A nanobody against a hydrophobic face of signal peptidase I

The site on signal peptidase I posed a problem of fitting greasy surfaces together without stranding polar groups. Its strands and loops present leucine, isoleucine and aromatic side chains, interspersed with basic residues and exposed backbone. A binder has to cover the hydrocarbon while leaving charges and hydrogen-bonding groups either paired or in water.

The target sequence was: MLIRWNPTFSHDSLKFLKSVIKNHFLIVVRESSMTPTLDDGDILLVRAVLKPVARGTVVIADVPGLESNIQVKRLVGLPCDRIVFEDSMLFINGAIHSEPYLSGLPHTVGLERMEWNLGSNEYFLLGDNRSRSVDSRRYGPVQVEAILAHARWRLWPFNRGFRLE

The starting nanobody, a VHH of 118 residues, was: QVQLVESGGGLVQAGGSLRLSCAASGSTFSEKYIGWYRQAPGKERELVAAILGDGSFTYYADSVKGRFTISRDNAKNTVYLQMNSLKPEDTAVYYCAAFDPDLDRWYWGQGTQVTVSS

Computed backbone of the complex, before any changes:
């Protein structure tokens, strides 16, 4: 099954450039919600999603109802997960979840306890720039179908690391 | 499996032009992300220009925009870098590189020296 692409999503936080290398595309990042993992202007090679998507994957998602529909986020919650934020820590199913990509910053920014119980067709998305990201903490879990692509490689800039995971 | 061979380097005076070629064997460029990189002595390797296999996307470093042009000839399985208005700071070893996302593998050429004299 091929996921449809719309190269006109240039208003969004992500400039989408269609190019065909057997289910792969190039995109340009146009926002900061994934800093320091992704910076504005990063060029990524992304793969159209094949089910299922693994926890921790950087994804391209179409989140309905936002001014900027197309989002790049980290997929942190899987179907049926219990997600709890408490004391600047993330718990998944009762266990502290290690988030090495946050590079020693507080794992989660927030003063209040938050909790979600994901349905069987839901993912939970977070930006790595926790204090500046609008993500599932605000708009809730997303449907599995919202995930369009899996971002795996940074092709430019060369000095920021090639692999995203 | 995949082999990349660069050619076309040499010594040129500032303001001059060179055309680099990168020929591939063992796979087609249409299935790969192709880039020209360069490395000057004592500096890190940097991306200069890139092209997707079908030519629909090209990228240029700011330092070479308007002077360099990347192109491809699918019939010859070859990618070119046309370098115009060369400057001494363009002096480097130039490498052709291809990334295969299915194999998660980079392929690099041996490099070709470009020297721009003042």

All structures and binding outcomes here were computational estimates, and none was measured. Residues are numbered sequentially along each chain, without an antibody numbering scheme. Every replacement was made in the binder, and each trial was compared with the parent sequence, meaning the best design up to that point.

Trial 1. Y33F and L52G were made together. In the binder, Tyr33 of CDR1 had rested on target Leu155, and Leu52 of CDR2 on target Ile21 and Leu26. Predicted affinity went up, and the variant became the parent sequence. Phe33 kept the contact with Leu155, while Gly52 only grazed target Val20. Losing a hydroxyl may have suited this greasy patch, and losing the leucine may have let CDR2 settle closer, but the two effects were not separated.

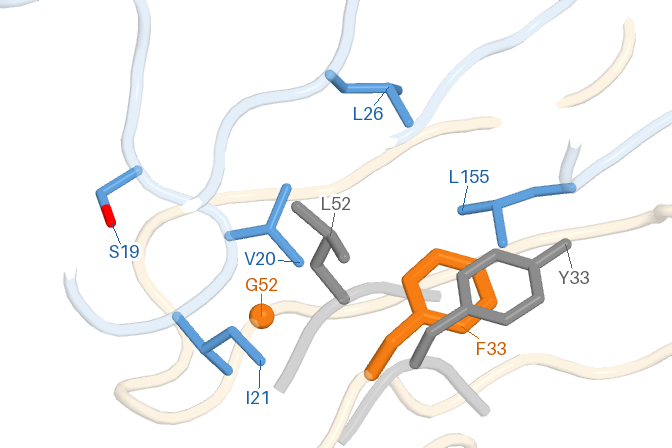
Y33F and L52G near target Val20, Ile21, Leu26 and Leu155, with old side chains in gray, new ones in orange and target residues in blue. Only one of the repeated predictions is pictured each time, with dashes for its possible hydrogen bonds; the description keeps to bonds found in a majority of the models.

Trial 2. G52S and S56T in CDR2 were combined with D104R in CDR3. Binder Gly52 had brushed target Val20 and Ser56 had no consistent partner, whereas Asp104 had hydrogen-bonded to target Trp153 and Arg163 and formed a salt bridge with the latter. There was reason to expect much weaker binding, and the parent sequence was kept. No reliable pose emerged. Placing a positive charge beside a target arginine was a plausible cause, although the CDR2 replacements may have contributed.

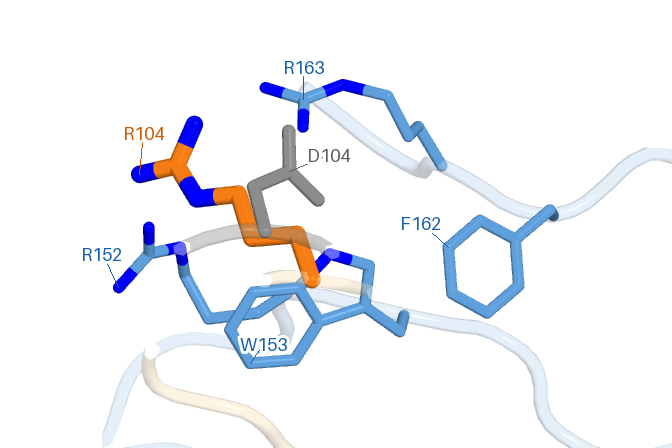
D104R beside target Arg152, Trp153, Phe162 and Arg163.

Trial 3. F33K and F57Y altered binder Phe33, which lay on target Leu155, and Phe57 of CDR2, which lay against target Lys18, Val20 and Leu26. With these swapped in, the nanobody was predicted to be a far weaker binder, and neither was retained. The complex could not be placed with confidence. A lysine charge against leucine seemed the harsher change, but the tyrosine hydroxyl was not tested alone.

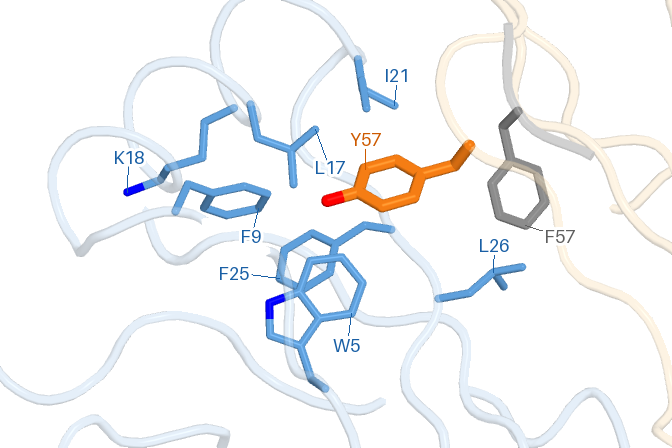
F57Y among target residues including Leu17, Lys18, Ile21 and Leu26.

Trial 4. K32N and Y59G replaced binder Lys32 in CDR1, which had just reached target Ile21, and Tyr59 in CDR2, which had covered target Ile43. The model indicated a weaker interface, so the parent sequence stayed. The pose shifted, leaving Asn32 in faint contact with target Val20 and Ile21, and Gly59 with target Trp156 and Phe158. Hydrogen bonds from binder Tyr37 and Gly53 to the target backbone disappeared. The ring at position 59 may have helped hold the binder in register.

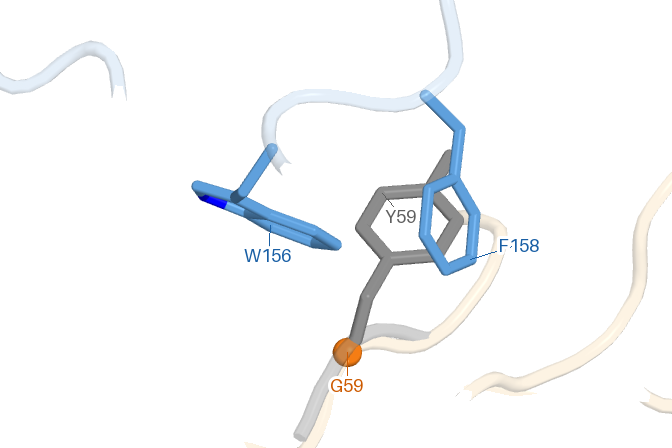
Y59G near target Trp156 and Phe158, with the old binder laid onto the new pose.

Trial 5. K32S alone shortened the binder lysine that skimmed target Ile21. Relative to the parent sequence, it seemed to disfavor complex formation in the model and was dropped. Ser32 touched Ile21 just as lightly. Binder Asp104 lost its backbone hydrogen bond to target Arg163, yet several binder aromatics gained packing, so the contacts offered no clear explanation.

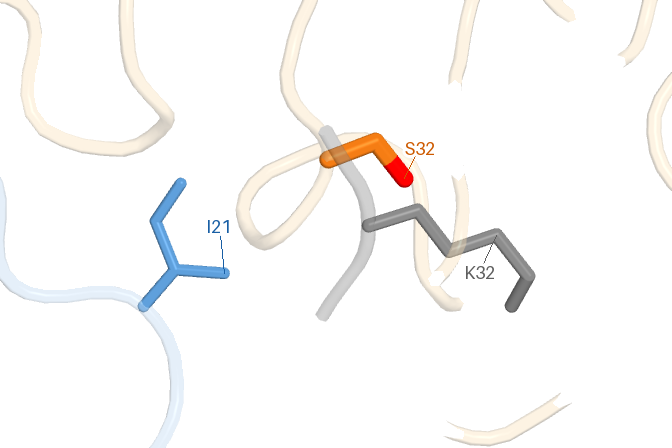
K32S next to target Ile21.

Trial 6. P101D replaced a CDR3 proline that had nestled against target Ile21, His24 and Trp153. Predicted affinity rose, and this became the parent sequence. Asp101 retained only the Ile21 contact, but binder Phe99 now reached Ile21 and His24 while leaving target Phe162, and binder Phe33 gained target Leu26. Binder Asp104 gave up Arg163 and paired with target Arg152. Removing the rigid proline probably allowed the loop to reseat its neighboring phenylalanine, and an acid may also have suited the basic surroundings.

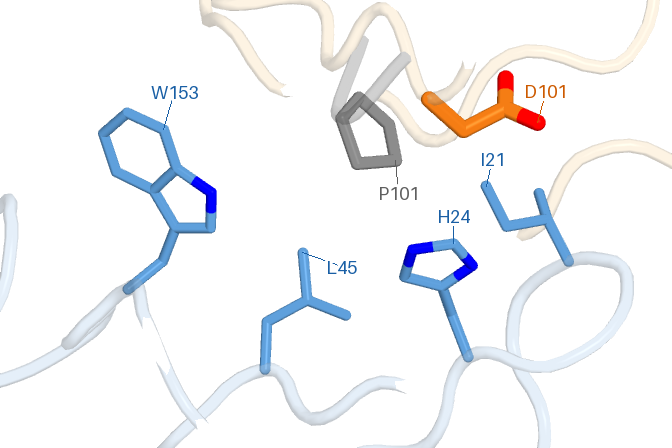
P101D near target Ile21, His24, Leu45 and Trp153.

Trial 7. D101P and D104S removed two CDR3 acids. Binder Asp101 had touched target Ile21, while Asp104 had formed a salt bridge with target Arg152 and both packed against and hydrogen-bonded to target Trp153. Binding was expected to be weaker, and the aspartates were kept. Pro101 recovered its former contacts, and binder Phe99 withdrew from target Ile21 and His24. Ser104 hydrogen-bonded to target Arg163 but could offer no charge. The return of proline apparently undid the rearrangement of trial 6, so the cost of the serine itself remained uncertain.

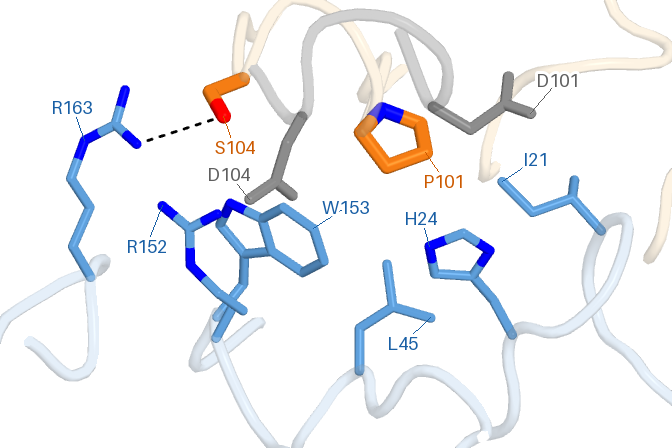
D101P and D104S with target Ile21, His24, Arg152, Trp153 and Arg163.

Trial 8. F57S removed the binder ring that lay across target Lys18, Val20 and Leu26. The resulting nanobody was predicted to bind far more weakly and was set aside. It adopted a different pose, in which Ser57 made only glancing contact with target Ile3, Phe25 and Leu26. In this sequence background, the ring seemed to be needed to hold the original orientation.

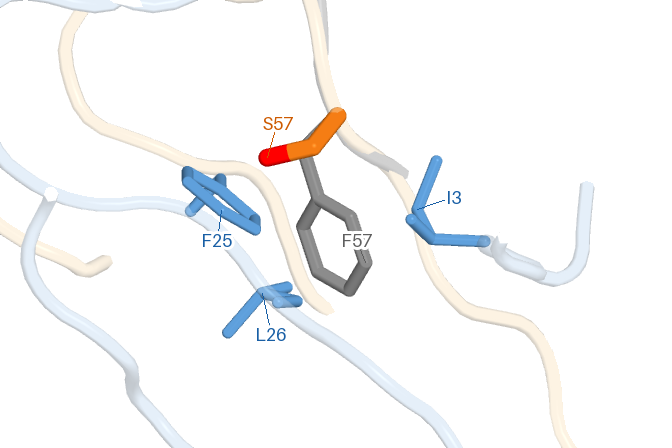
F57S near target Ile3, Phe25 and Leu26, with the old binder laid onto the new pose.

Trial 9. F57I, F99L and D104W were introduced together. Binder Phe57 had covered target Lys18, Val20 and Leu26; Phe99 had sat among target Ile21, His24, Leu45 and Trp153; and Asp104 had engaged target Arg152 and Trp153. The modelled interface was greatly weakened, and the parent sequence stood. No convincing pose was found. All the new side chains were hydrophobic, which suggested that greasiness could not stand in for ring shape and charge pairing, though no single replacement could be blamed.

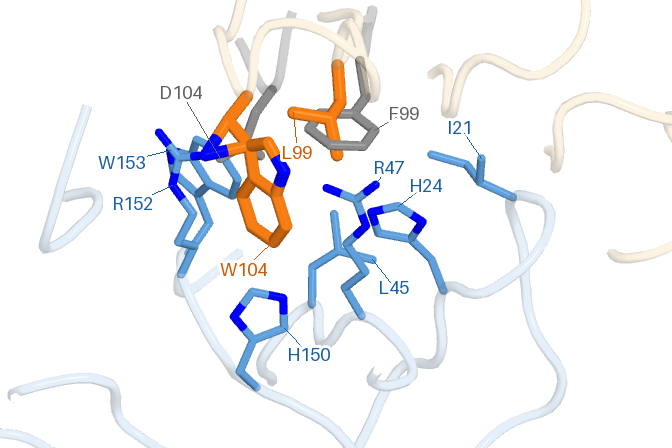
D104W and F99L near target Ile21, His24, Leu45, Arg152 and Trp153.

Trial 10. F57D and F99E put acids in place of binder Phe57, on the target patch around Val20 and Leu26, and Phe99, on the patch around Leu45 and Trp153. The pair seemed to disfavor the predicted complex strongly and was discarded. Asp57 hydrogen-bonded to the backbone of target Met1 and Leu2, and Glu99 to target His24 and Trp153. New salt bridges formed elsewhere, but binder Gly53 lost its backbone bond to target Val20. The polar gains evidently did not repay the lost aromatic packing.

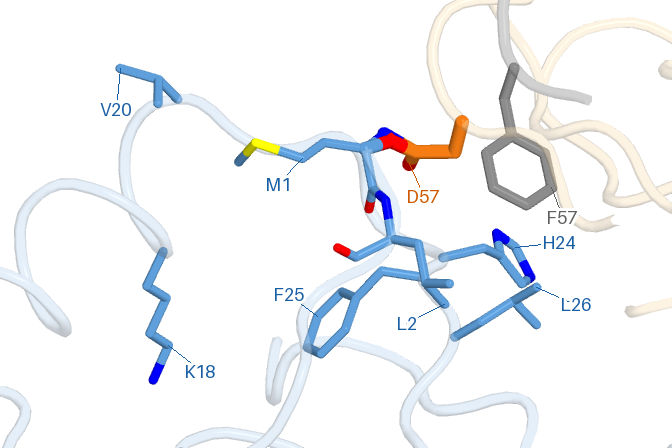
F57D with target Met1, Leu2, Lys18, Val20 and Leu26.

Trial 11. F33I was paired with D101P. Binder Phe33 by now contacted target Val20, Ile21, Leu26, Leu45 and Leu155, and Asp101 touched Ile21. Predicted affinity fell sharply, and the parent sequence was unchanged. Ile33 no longer reached Leu26 or Leu155, while Pro101 regained its old contacts and binder Phe99 again lost Ile21. A branched side chain probably could not span the patch as the ring had, with the proline likely adding to the loss.

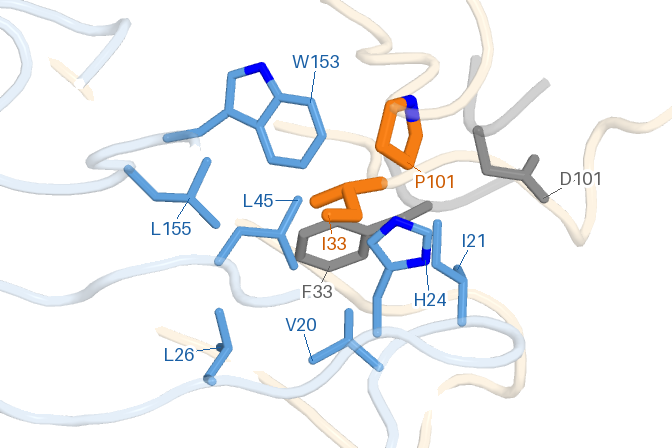
F33I and D101P against target Val20, Ile21, His24, Leu26, Leu45, Trp153 and Leu155.

Trial 12. F33V alone changed the binder ring that bridged from target Val20 and Ile21 across to Leu155. There was reason to expect far weaker binding, and phenylalanine stayed. The variant had no trustworthy pose. Valine is hydrophobic but short, so this position appeared to require reach and a broad surface as well.

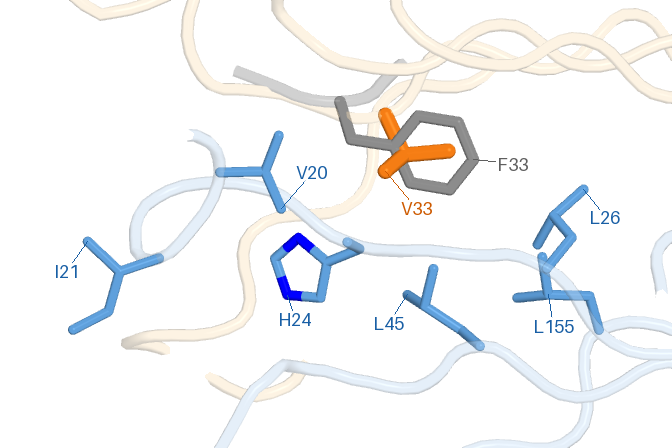
F33V amid target Val20, Ile21, Leu26, Leu45 and Leu155.

Trial 13. G52F and W106K replaced binder Gly52, in slight contact with target Val20, and Trp106 of CDR3, which lay on target Trp153, Leu155 and Phe162. Swapping these in gave a much weaker predicted binder, which was not carried forward. Its placement on the target was unresolved. Either crowding at position 52 or a charge in place of the indole in an aromatic cluster could have been responsible.

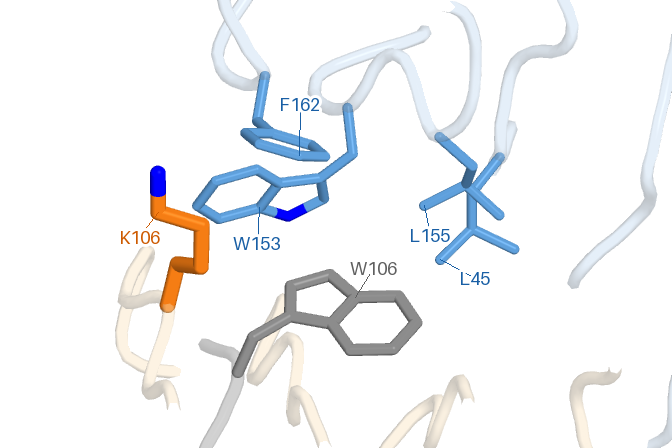
W106K near target Leu45, Trp153, Leu155 and Phe162.

Trial 14. F57S, Y59F and L103S were made together. Binder Phe57 had lain on target Lys18, Val20 and Leu26, Tyr59 had covered target Ile43, and Leu103 in CDR3 had no regular partner. The model indicated a stronger interface, and the variant became the parent sequence. Ser57 hydrogen-bonded to the backbone of target Ser19, and binder Thr58 gained a backbone hydrogen bond to target Lys18. Phe59 stayed on Ile43, while Ser103 remained clear of the target. Since F57S alone had fared so poorly in the same parent, one or both companions must have changed its effect, perhaps by letting CDR2 lie along the target strand.

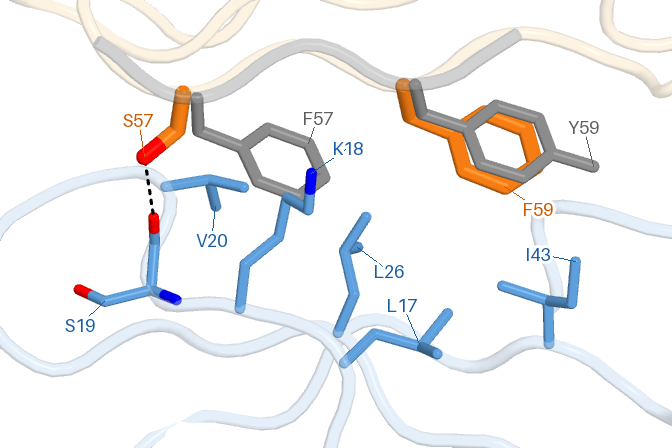
F57S and Y59F beside target Lys18, Ser19, Val20, Leu26 and Ile43.

Trial 15. F33K, this time alone, replaced the binder ring seated on target Val20, Ile21, Leu26, Leu45 and Leu155. It seemed to disfavor complex formation heavily in the model, and the parent sequence was retained. No dependable pose was obtained. These aliphatic residues offer an ammonium group no partner, and the result suggested that lysine could also have accounted for trial 3.

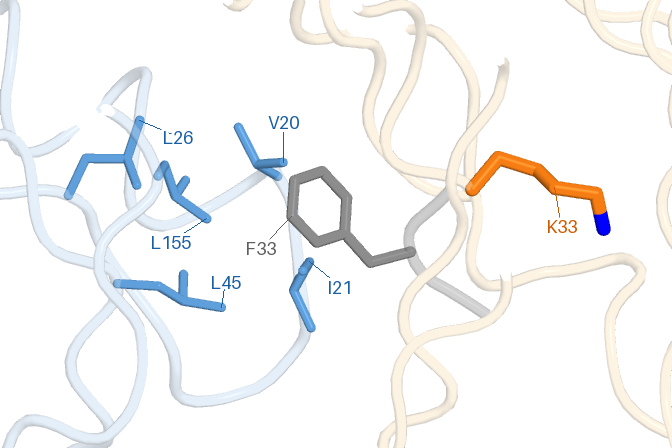
F33K facing target Val20, Ile21, Leu26, Leu45 and Leu155.

Trial 16. G53I, F59M and F99L were combined. Binder Gly53 in CDR2 had shared a backbone hydrogen bond with target Val20, Phe59 had covered target Ile43, and Phe99 had contacted target Ile21, His24, Leu45 and Trp153. Predicted affinity dropped steeply, and none was kept. Ile53 lost the hydrogen bond, Met59 left Ile43 and barely reached target Ser13, and Leu99 held only Trp153. Binder Phe33 and Ser57 lost contacts too. The interface seemed to loosen broadly, with no one replacement identifiable as the cause.

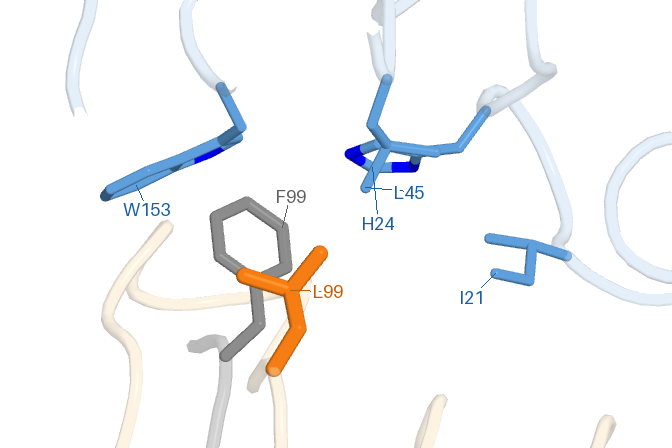
F99L with target Ile21, His24, Leu45 and Trp153.

Trial 17. F33Y and D101I changed binder Phe33, on the target's aliphatic patch, and Asp101, which touched target Ile21 and made a backbone hydrogen bond to target Arg47. Much weaker binding was expected, so the parent sequence remained. Tyr33 kept most of the patch but lost target Leu45. Ile101 lay against target Ile21 and Lys22 without the Arg47 bond, and binder Thr58 released target Lys18. A hydroxyl among hydrocarbons and the removal of an acid near basic residues were both plausible costs.

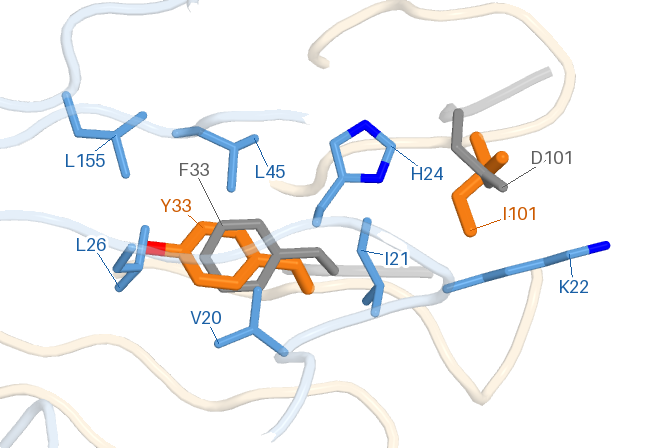
F33Y and D101I near target Val20, Ile21, Lys22, Leu26, Leu45 and Leu155.

Trial 18. G53R added a long, charged side chain at the binder glycine whose backbone paired with target Val20. The nanobody ended up a far weaker predicted binder, and glycine was kept. Arg53 preserved the backbone bond and packed against target Ile21, while binder Asp101 lost its bond to target Arg47. These modest changes did not explain so large a decline, though added bulk or positive charge near target Lys22 may have mattered.

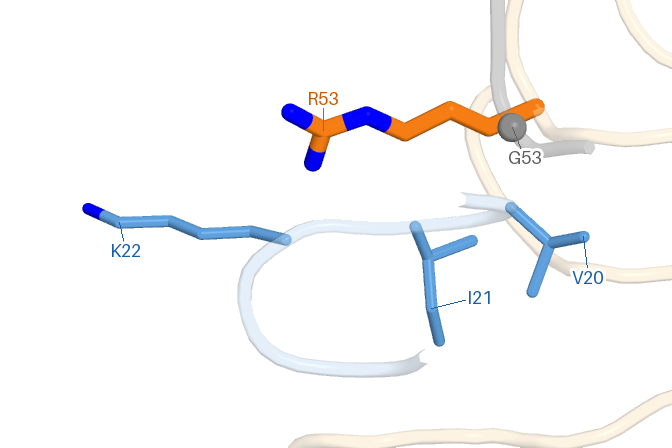
G53R beside target Val20, Ile21 and Lys22.

The best design overall came from trial 14 and carried Y33F, L52G, F57S, Y59F, P101D and L103S. It was predicted to bind far better than the starting nanobody, with moderate confidence in the modelled interface.

Its sequence was: QVQLVESGGGLVQAGGSLRLSCAASGSTFSEKFIGWYRQAPGKERELVAAIGGDGSSTFYADSVKGRFTISRDNAKNTVYLQMNSLKPEDTAVYYCAAFDDDSDRWYWGQGTQVTVSS

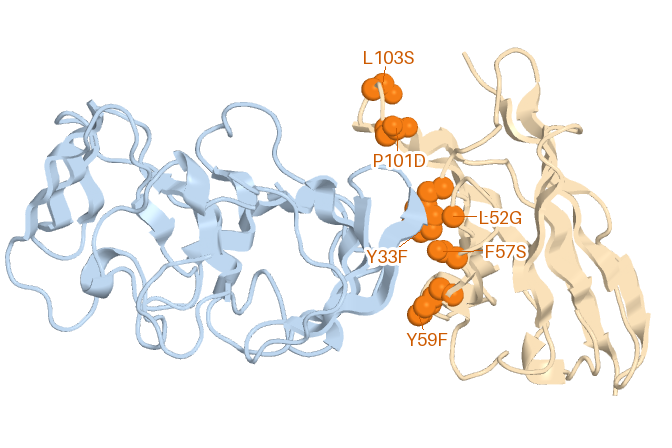
The whole final complex, with the target in pale blue, the binder in pale orange and side chains that differ from the start as orange spheres.

The predictions favored an aromatic core on the binder. The clearest requirement was phenylalanine at position 33, spanning target Val20, Ile21, Leu26, Leu45 and Leu155, where valine or lysine alone was very costly. Binder Phe99 against target His24, Leu45 and Trp153, Trp106 against target Trp153, Leu155 and Phe162, and a ring at 59 on target Ile43 also appeared worth keeping, although they were only changed in combinations. Binder framework residues Tyr37, Arg45 and Trp108, never varied, enclosed target Phe158.

Around that core, the predictions favored a slim CDR2, with glycines at 52 and 53 and hydrogen bonds to the target backbone from Lys18 to Val20. Serine at binder position 57 was favored only together with Phe59 and Ser103. In CDR3 they favored aspartate over proline at 101 and an aspartate at 104 to meet target Arg152 and Trp153, while in CDR1 lysine did better than serine at 32. They argued against shrinking the core rings, putting charges on the hydrophobic patches, or adding bulk where CDR2 meets the target strand.